# Designing a minibinder against a plasmid stabilization protein

The target is a plasmid stabilization protein from Alphaproteobacteria.

Target sequence: MTYTVIFSFEARMDLADLFDYLAEKAGEDFAQAYIRKIIDHCHRFDMFPRRGTLRDDIEPGLRLVGYRRRATIAFRVEEHTVTIARILYGGKSLGGPDDAEEDDDLL

Starting binder sequence: MLEIKRLKERLGFYLYIFNQPNNLTDEELLKFAKIMKEKAIKRYEKNPEKSKFSKEELKEIYDEFTEEVKEIIKKRNQ

Predicted starting complex, target first:
Amino acid sequence: MTYTVIFSFEARMDLADLFDYLAEKAGEDFAQAYIRKIIDHCHRFDMFPRRGTLRDDIEPGLRLVGYRRRATIAFRVEEHTVTIARILYGGKSLGGPDDAEEDDDLL
Amino acid sequence: MLEIKRLKERLGFYLYIFNQPNNLTDEELLKFAKIMKEKAIKRYEKNPEKSKFSKEELKEIYDEFTEEVKEIIKKRNQ
């Protein structure tokens, strides 16, 4: 069974903000490549999407999965749809203090 | 010379982010354009001397971007 992957408005804003941050820190070419890759990775949730850590304590059905140690993808899985709810970068998380903040200064 | 072209390329990348397969409403697409403009004006106001553009030029460029978003909305509704 293949799921339809969609991005919430908030996740798209998160991606735009991350692009701005990475473009300033590491250059626009790097930032575009990183954003394209994380988007491509999210689209692969169309198969076997029930992964990561379930965080019902934050929001019913919310799941968190890491991406390349620096990002966290927050998403939900429904009958035919995976909704990417947020993209968090660095030490930012939705209530999971797993990563210390920016221990790595560089990308 | 290349500063306007470079900003327009960046705006095109924001559209790439927002044009992912989705259920965004017409209102949400317009909200995206409004927020991008507001962020650009706020950045200018924080540090005008570092800006490659005048405030008026930024408003014009982002108003053009908003019109592009409106065209996307028109096309997908017809």
């Amino acid at each position: 069974m293949t799921y339809t992957v969609i991005f919430s408005f908030e996740a798209r804003m998160d991606l735009a903000d991350l692009f701005d941050y990475l473009a300033e820190k590491a250059g626009e070419d790097f930032a575009q490549a990183y954003i394209r890759k994380i988007i491509d990775h999210c689209h692969r949730f169309d198969m076997f999407p029930r992964r990561g850590t379930l965080r019902d304590d934050i929001e019913p059905g919310l799941r968190l999965v890491g991406y390349r140690r620096r990002a966290t993808i927050a998403f939900r899985v429904e009958e035919h749809t995976v909704t990417i709810a947020r993209i968090l970068y660095g030490g930012k998380s939705l209530g999971g203090p797993d990563d210390a903040e920016e221990d790595d200064d560089l990308l | 010379m290349l500063e306007i072209k470079r900003l327009k390329e960046r705006l095109g990348f924001y559209l790439y982010i927002f044009n992912q397969p989705n259920n965004l409403t017409d209102e949400e697409l317009l909200k995206f354009a409004k927020i991008m403009k507001e962020k650009a004006i706020k950045r200018y106001e924080k540090n005008p001397e570092k800006s490659k553009f005048s405030k008026e030029e930024l408003k014009e460029i982002y108003d053009e971007f908003t019109e592009e978003v409106k065209e996307i909305i028109k096309k997908r509704n017809q």

All structures and outcomes here are computed predictions, and none has been confirmed by experiment.

## Trial 1

What happens on swapping binder phenylalanine 18 to histidine and phenylalanine 32 to alanine? In the starting design, the first reference, Phe18 rests against target Phe9 and Arg12, and Phe32 against target Met13.

Prediction: The pair scores far below the reference. His18 keeps the Arg12 contacts but loses Phe9, and Ala32 only grazes the target. Reduced hydrophobic cover is a likely cause, though neither swap is isolated.

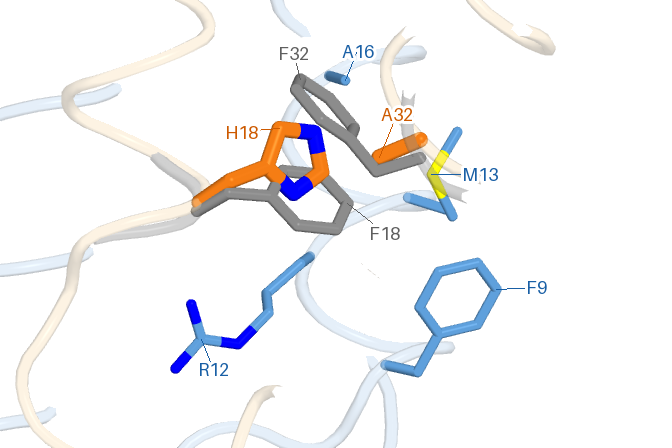
Phenylalanine 18 to histidine and phenylalanine 32 to alanine, old side chains gray and new orange, with target Phe9, Arg12 and Met13 in blue. Only one of the repeated predictions is pictured each time, with dashes for its possible hydrogen bonds; the text goes by what most predictions agree on, which may be fewer bonds.

## Trial 2

How does the binder fare with tyrosine 16 to phenylalanine and proline 21 to valine? Tyr16 lies against target Arg36 and Ile39, while loop residue Pro21 meets target His43 and makes a backbone hydrogen bond to Arg12.

Prediction: Predicted affinity decreases. Phe16 keeps both partners, but Val21 loses the bond and hardly reaches His43. Neighboring binder residues Gln20 and Asn22 also lose contacts, suggesting that a branched side chain unsettles the loop.

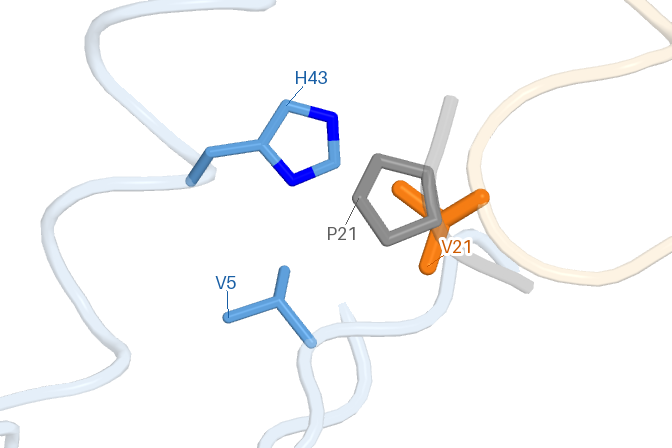
Proline 21 to valine, with target Val5 and His43.

## Trial 3

Binder Arg10 touches target Phe19 and forms a salt bridge with Glu28. What does arginine 10 to histidine do?

Prediction: The swap is predicted to be advantageous and enters the reference. His10 retains Phe19 and hydrogen-bonds to both target Asp20 and Glu28. Its compact ring, with two nitrogens, probably suits the space between these acids.

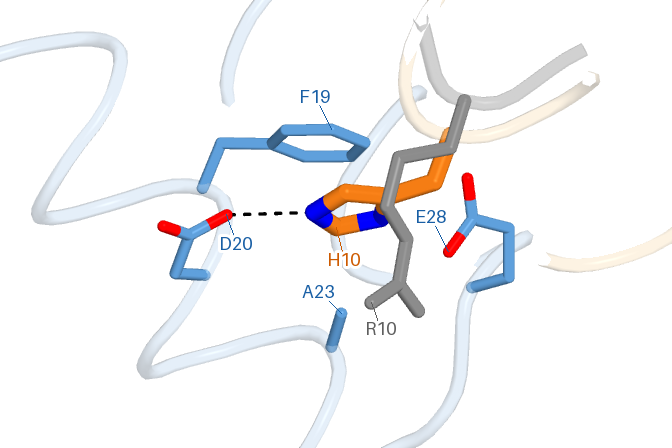
Arginine 10 to histidine, with target Phe19, Asp20 and Glu28.

## Trial 4

What follows from binder tyrosine 14 to glutamate and isoleucine 35 to tyrosine? Tyr14 covers target Ala16 and Phe19 and hydrogen-bonds to Asp20; binder Ile35 touches target Phe9 and Met13.

Prediction: This design underperforms severely in silico. Glu14 makes no lasting contact, Tyr35 trades Phe9 for a hydrogen bond to target Asp17, and binder His10 loses its hydrogen bonds. Replacing a ring with an acid beside Asp20 plausibly costs packing and adds repulsion.

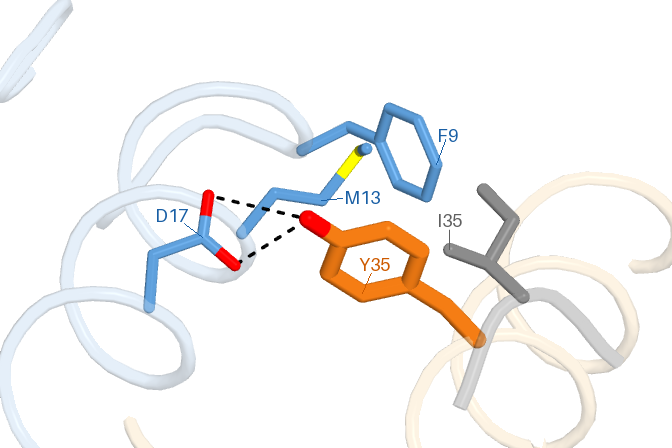
Binder isoleucine 35 to tyrosine, with target Phe9, Met13 and Asp17.

## Trial 5

Binder Tyr14 bonds to target Asp20, and Asn22 leans on target Arg12. What comes of tyrosine 14 to tryptophan with asparagine 22 to aspartate?

Prediction: The swaps are expected to reduce affinity sharply. Trp14 reaches target Leu15 and Ile35 but leaves Asp20, Asp22 has no stable partner, and the binder shifts. The larger ring may be unable to reproduce tyrosine's fit.

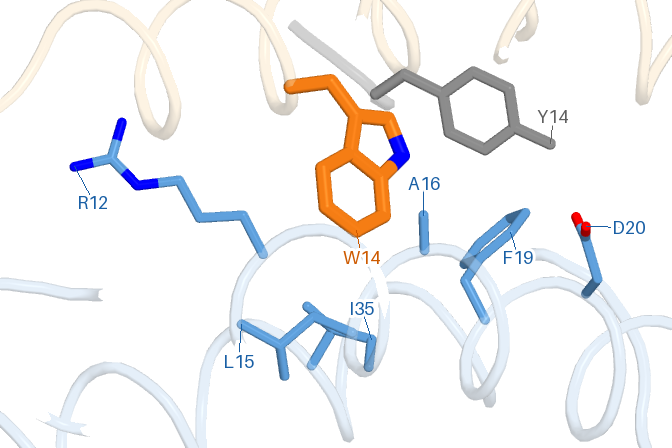
Tyrosine 14 to tryptophan, with target Leu15, Phe19, Asp20 and Ile35.

## Trial 6

Binder Phe13 nestles among target Phe19, Gln32, Ile35 and Arg36. What is the effect of phenylalanine 13 to aspartate?

Prediction: It is predicted to be highly damaging. Asp13 forms a salt bridge with Arg36 but abandons the other partners, and the binder moves, breaking its His10 hydrogen bonds. The charge pair apparently cannot repay placing an acid at a largely hydrophobic patch.

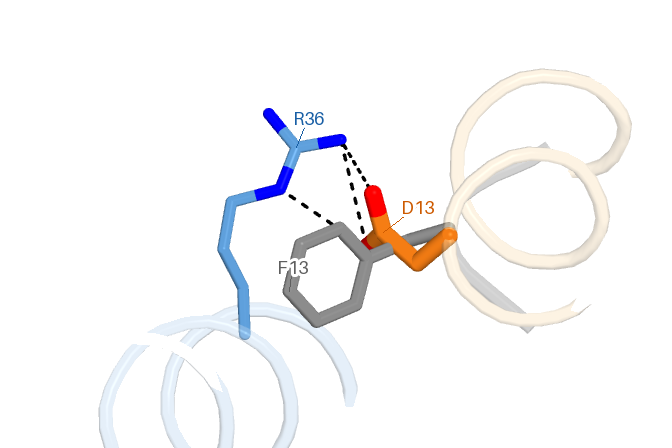
Phenylalanine 13 to aspartate near target Arg36, with the old binder overlaid on the new pose.

## Trial 7

What about binder tyrosine 16 to histidine and phenylalanine 18 to tyrosine? Tyr16 spans target Arg36 and Ile39, and Phe18 makes a backbone hydrogen bond to target Arg12.

Prediction: The design scores below the reference. Tyr18 preserves the bond, while His16 keeps Arg36 but loses Ile39. A smaller, more polar ring may cover that hydrophobic residue poorly, although Tyr18 could also contribute.

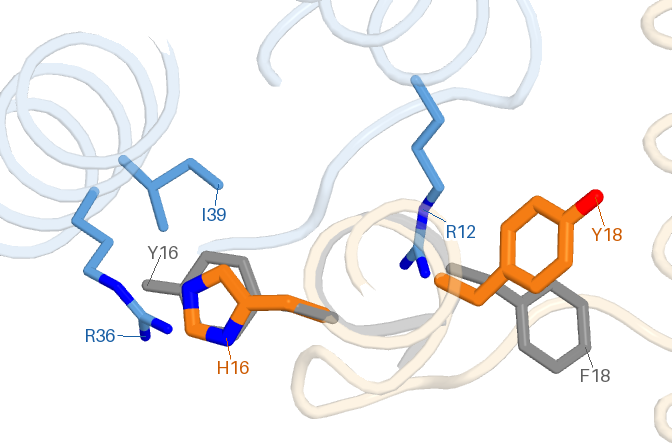
Tyrosine 16 to histidine and phenylalanine 18 to tyrosine, with target Arg12, Arg36 and Ile39.

## Trial 8

Binder Tyr14 hydrogen-bonds to target Asp20, and Asn23 touches target Ile6. How do tyrosine 14 to phenylalanine and asparagine 23 to phenylalanine perform?

Prediction: Predicted affinity decreases steeply. Phe14 meets target Leu15 and Phe19 but loses Ala16 and Asp20, Phe23 finds no lasting partner, and binder His10 loses its hydrogen bonds. The tyrosine hydroxyl may help hold this helix in place.

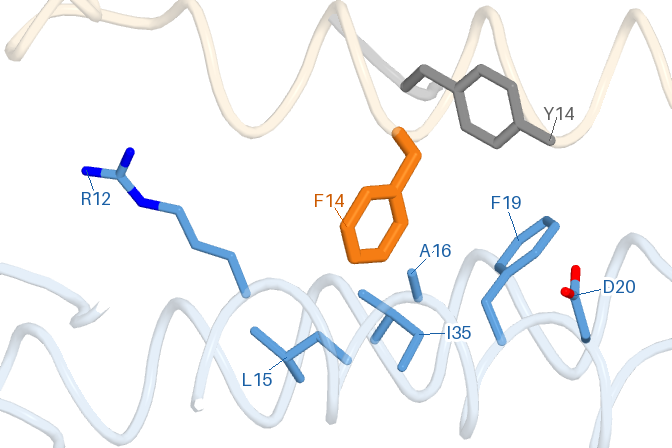
Tyrosine 14 to phenylalanine, with target Leu15, Ala16, Phe19 and Asp20.

## Trial 9

What if binder tyrosine 16 to phenylalanine accompanies proline 21 to isoleucine? Tyr16 contacts target Arg36 and Ile39; Pro21 touches target His43 and makes backbone hydrogen bonds with Phe7 and Arg12.

Prediction: The pair underperforms in silico. Phe16 keeps its contacts, while Ile21 loses both bonds and takes over target Phe7 and Ile39 from binder Gln20. The added bulk seems to displace a neighbor, though the missing Tyr16 hydroxyl may matter too.

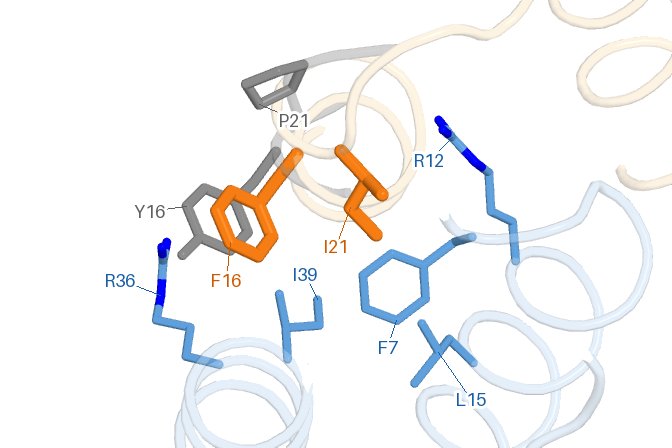
Proline 21 to isoleucine and tyrosine 16 to phenylalanine near target Phe7, Arg36 and Ile39, with the old binder overlaid on the new pose.

## Trial 10

Binder Glu9 only brushes target Glu28 and Gln32. What does glutamate 9 to glutamine bring?

Prediction: The swap is predicted to be tolerated, scoring about level, and the reference stays. Gln9 just grazes Glu28, so this position is probably too peripheral for its charge to matter.

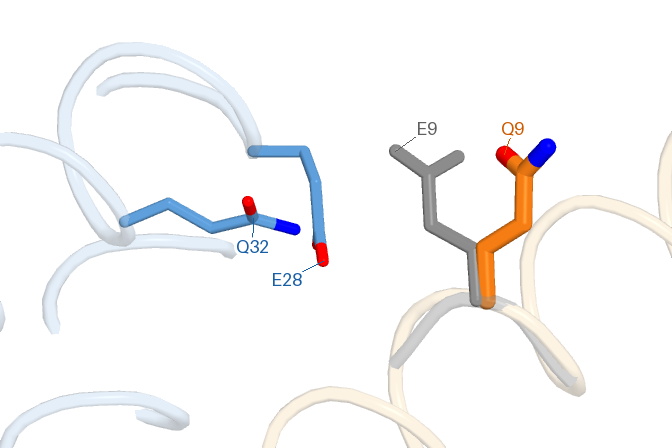
Glutamate 9 to glutamine, with target Glu28 and Gln32.

## Trial 11

In the binder loop, Pro21 engages target Phe7, Arg12 and His43, and Asn22 touches Arg12. What results from proline 21 to glycine and asparagine 22 to aspartate?

Prediction: Predicted affinity increases, and both swaps join the reference. Gly21 scarcely meets the target and Asp22 has no stable contact, but binder Asn23 gains hydrogen bonds to target Arg12 and the Phe7 backbone. Glycine's flexibility may let the loop settle differently, although the swaps cannot be credited separately.

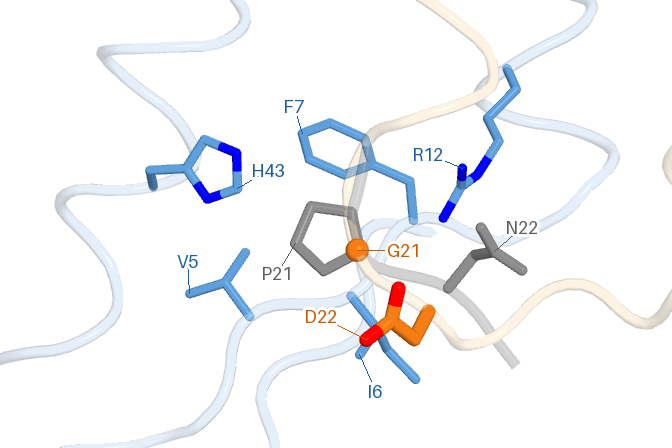
Proline 21 to glycine and asparagine 22 to aspartate, with target Phe7, Arg12 and His43.

## Trial 12

Binder Phe13 and Tyr14 share target Phe19, and Tyr14 also bonds to Asp20. Where do phenylalanine 13 to leucine and tyrosine 14 to phenylalanine lead?

Prediction: The design scores far below the reference. Both residues leave Phe19, the binder shifts, and its positions 10 and 14 lose their hydrogen bonds. As in trial 8, the absent hydroxyl is a suspect, but Leu13 may share the blame.

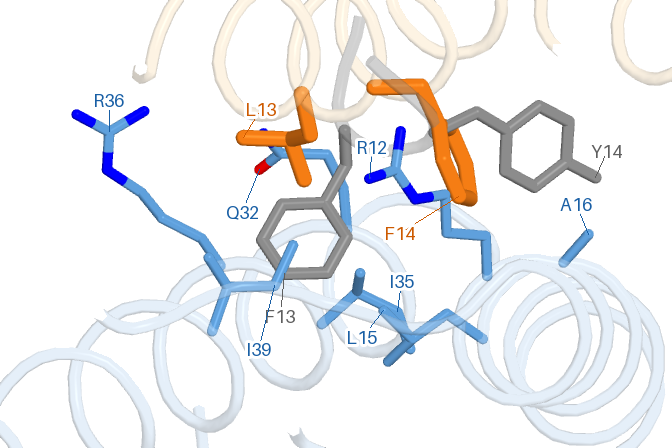
Phenylalanine 13 to leucine and tyrosine 14 to phenylalanine near target Leu15, Ala16, Ile35 and Arg36, with the old binder overlaid on the new pose.

## Trial 13

How does the binder respond to tyrosine 16 to tryptophan and glutamine 20 to phenylalanine? Tyr16 rests on target Arg36 and Ile39; Gln20 touches target Phe7 and Ile39 and hydrogen-bonds to Arg12 and His43.

Prediction: The pair outperforms the reference in silico and is carried forward. Trp16 keeps the same partners. Phe20 gives up the His43 bond but lies against Phe7, Arg12, Ile39 and His43, retaining the backbone bond to Arg12. Together, the larger side chains probably fill this partly hydrophobic surface better.

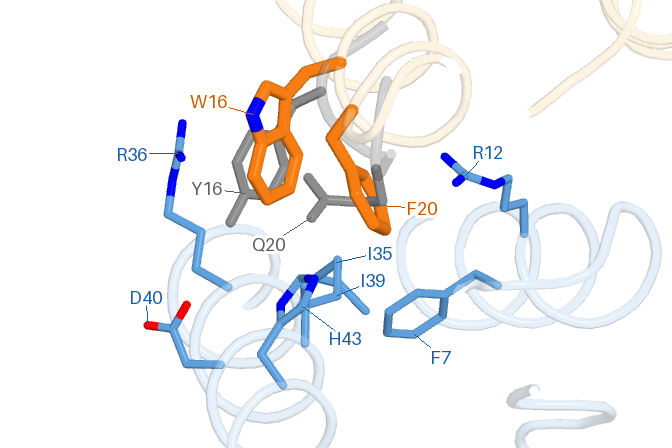
Glutamine 20 to phenylalanine and tyrosine 16 to tryptophan, with target Phe7, Arg12, Arg36, Ile39 and His43.

## Trial 14

What do binder phenylalanine 13 to threonine and arginine 43 to lysine do? Phe13 contacts target Phe19, Gln32, Ile35 and Arg36, while Arg43 here only skims target Glu24.

Prediction: Predicted affinity is essentially unchanged, so neither swap is kept. Thr13 retains Phe19 and hydrogen-bonds to Gln32. Lys43 has no lasting contact, but binder Lys39 gains a salt bridge with target Asp20. These polar contacts may offset the lost packing.

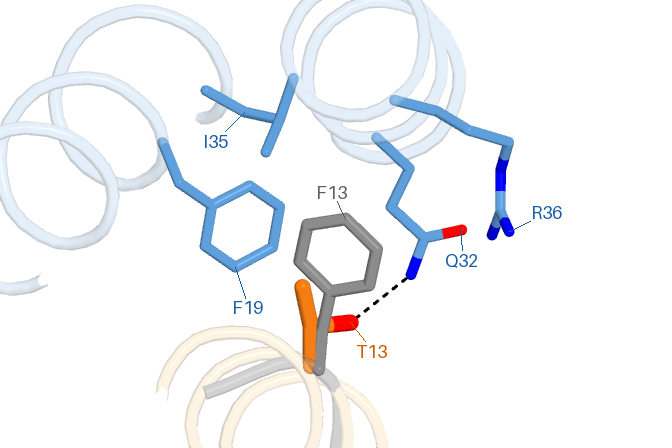
Phenylalanine 13 to threonine, with target Phe19, Gln32, Ile35 and Arg36.

## Trial 15

Binder Asn23 hydrogen-bonds to target Phe7 and Arg12, while Phe32 now only brushes target Phe9 and Met13. What happens with asparagine 23 to threonine and phenylalanine 32 to alanine?

Prediction: The swaps are expected to enhance affinity, giving a new reference. Thr23 keeps only the Arg12 bond, and Ala32 remains marginal. Binder Phe18 and Met36 gain contact with target Ala16, while Phe18 stops resting on Phe9 and Arg12. Repacking may help, but the contacts do not clearly explain the gain.

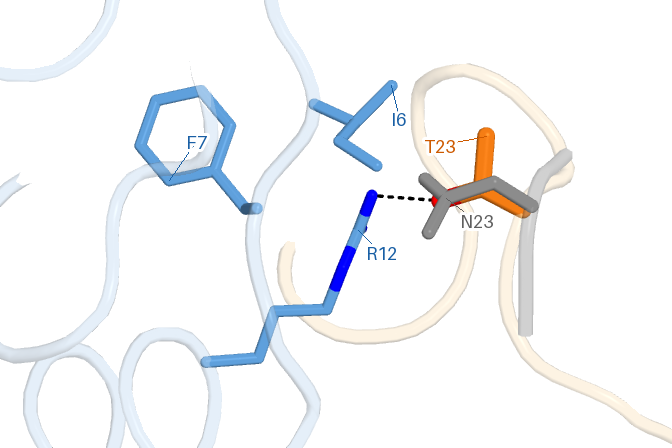
Asparagine 23 to threonine, with target Ile6, Phe7 and Arg12.

## Trial 16

What follows from binder phenylalanine 20 to proline and alanine 32 to phenylalanine? Phe20 sits among target Phe7, Arg12, Ile39 and His43; Ala32 hardly reaches target Phe9 and Met13.

Prediction: The combination is predicted to be damaging. Phe32 settles against Phe9 and Met13, but Pro20 has no stable target contact and binder Thr23 loses its Arg12 bond. Losing the loop's aromatic contact likely outweighs the packing gained.

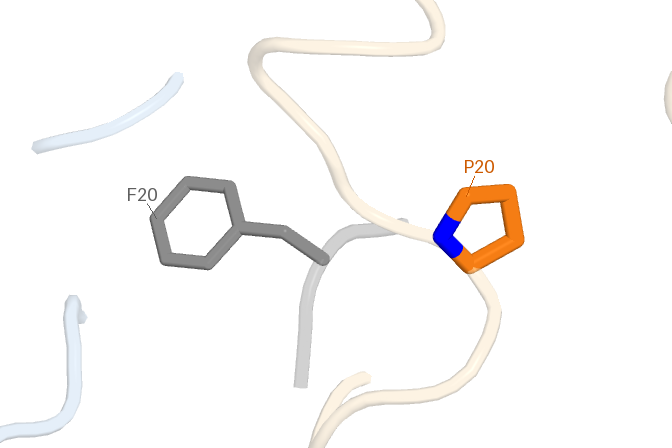
Phenylalanine 20 to proline, with the old binder overlaid on the new pose.

## What does this target want from a binder?

The best design comes from trial 15 and scores far above the start, with a confidently predicted interface. It carries the new residues His10, Trp16, Phe20, Gly21, Asp22, Thr23 and Ala32.

Final binder sequence: MLEIKRLKEHLGFYLWIFNFGDTLTDEELLKAAKIMKEKAIKRYEKNPEKSKFSKEELKEIYDEFTEEVKEIIKKRNQ

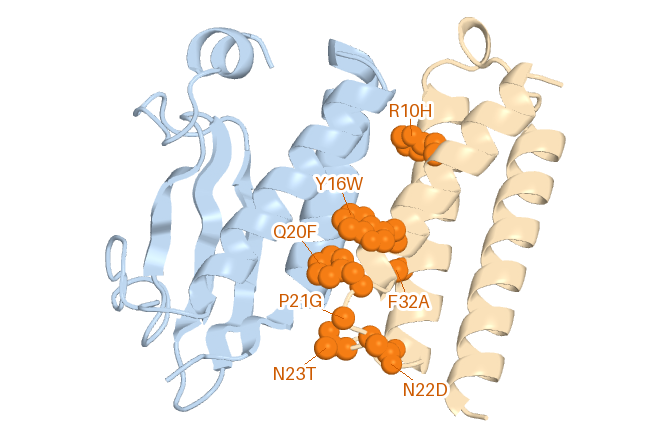
The final complex, target pale blue and binder pale orange, with side chains that differ from the start as orange spheres.

On the binder's first helix, the predictions favor His10 and Tyr14, rings that touch target Phe19 while hydrogen-bonding to nearby acids. His10 is the only gain traced to a single swap. Every design replacing Tyr14 scores far lower, though each carries a second swap. Position 13 accepts phenylalanine or, in one pairing, threonine. Binder Ile17, never varied, lies against the target's central hydrophobic residues.

Around target Phe7, Arg36 and Ile39, the predictions favor the large aromatic pair Trp16 and Phe20, followed by a loop with Gly21 and a small polar residue at 23 that bonds to target Arg12. The binder's second helix covers target Phe9 and Met13 with hydrophobic side chains, needing no ring at 32, and offers Lys39 and Arg43 to target Asp17 and Asp20.

The predictions disfavor aspartate at binder position 13 and, judging only from paired swaps, histidine at 16 or 18, proline at 20 and branched side chains at 21.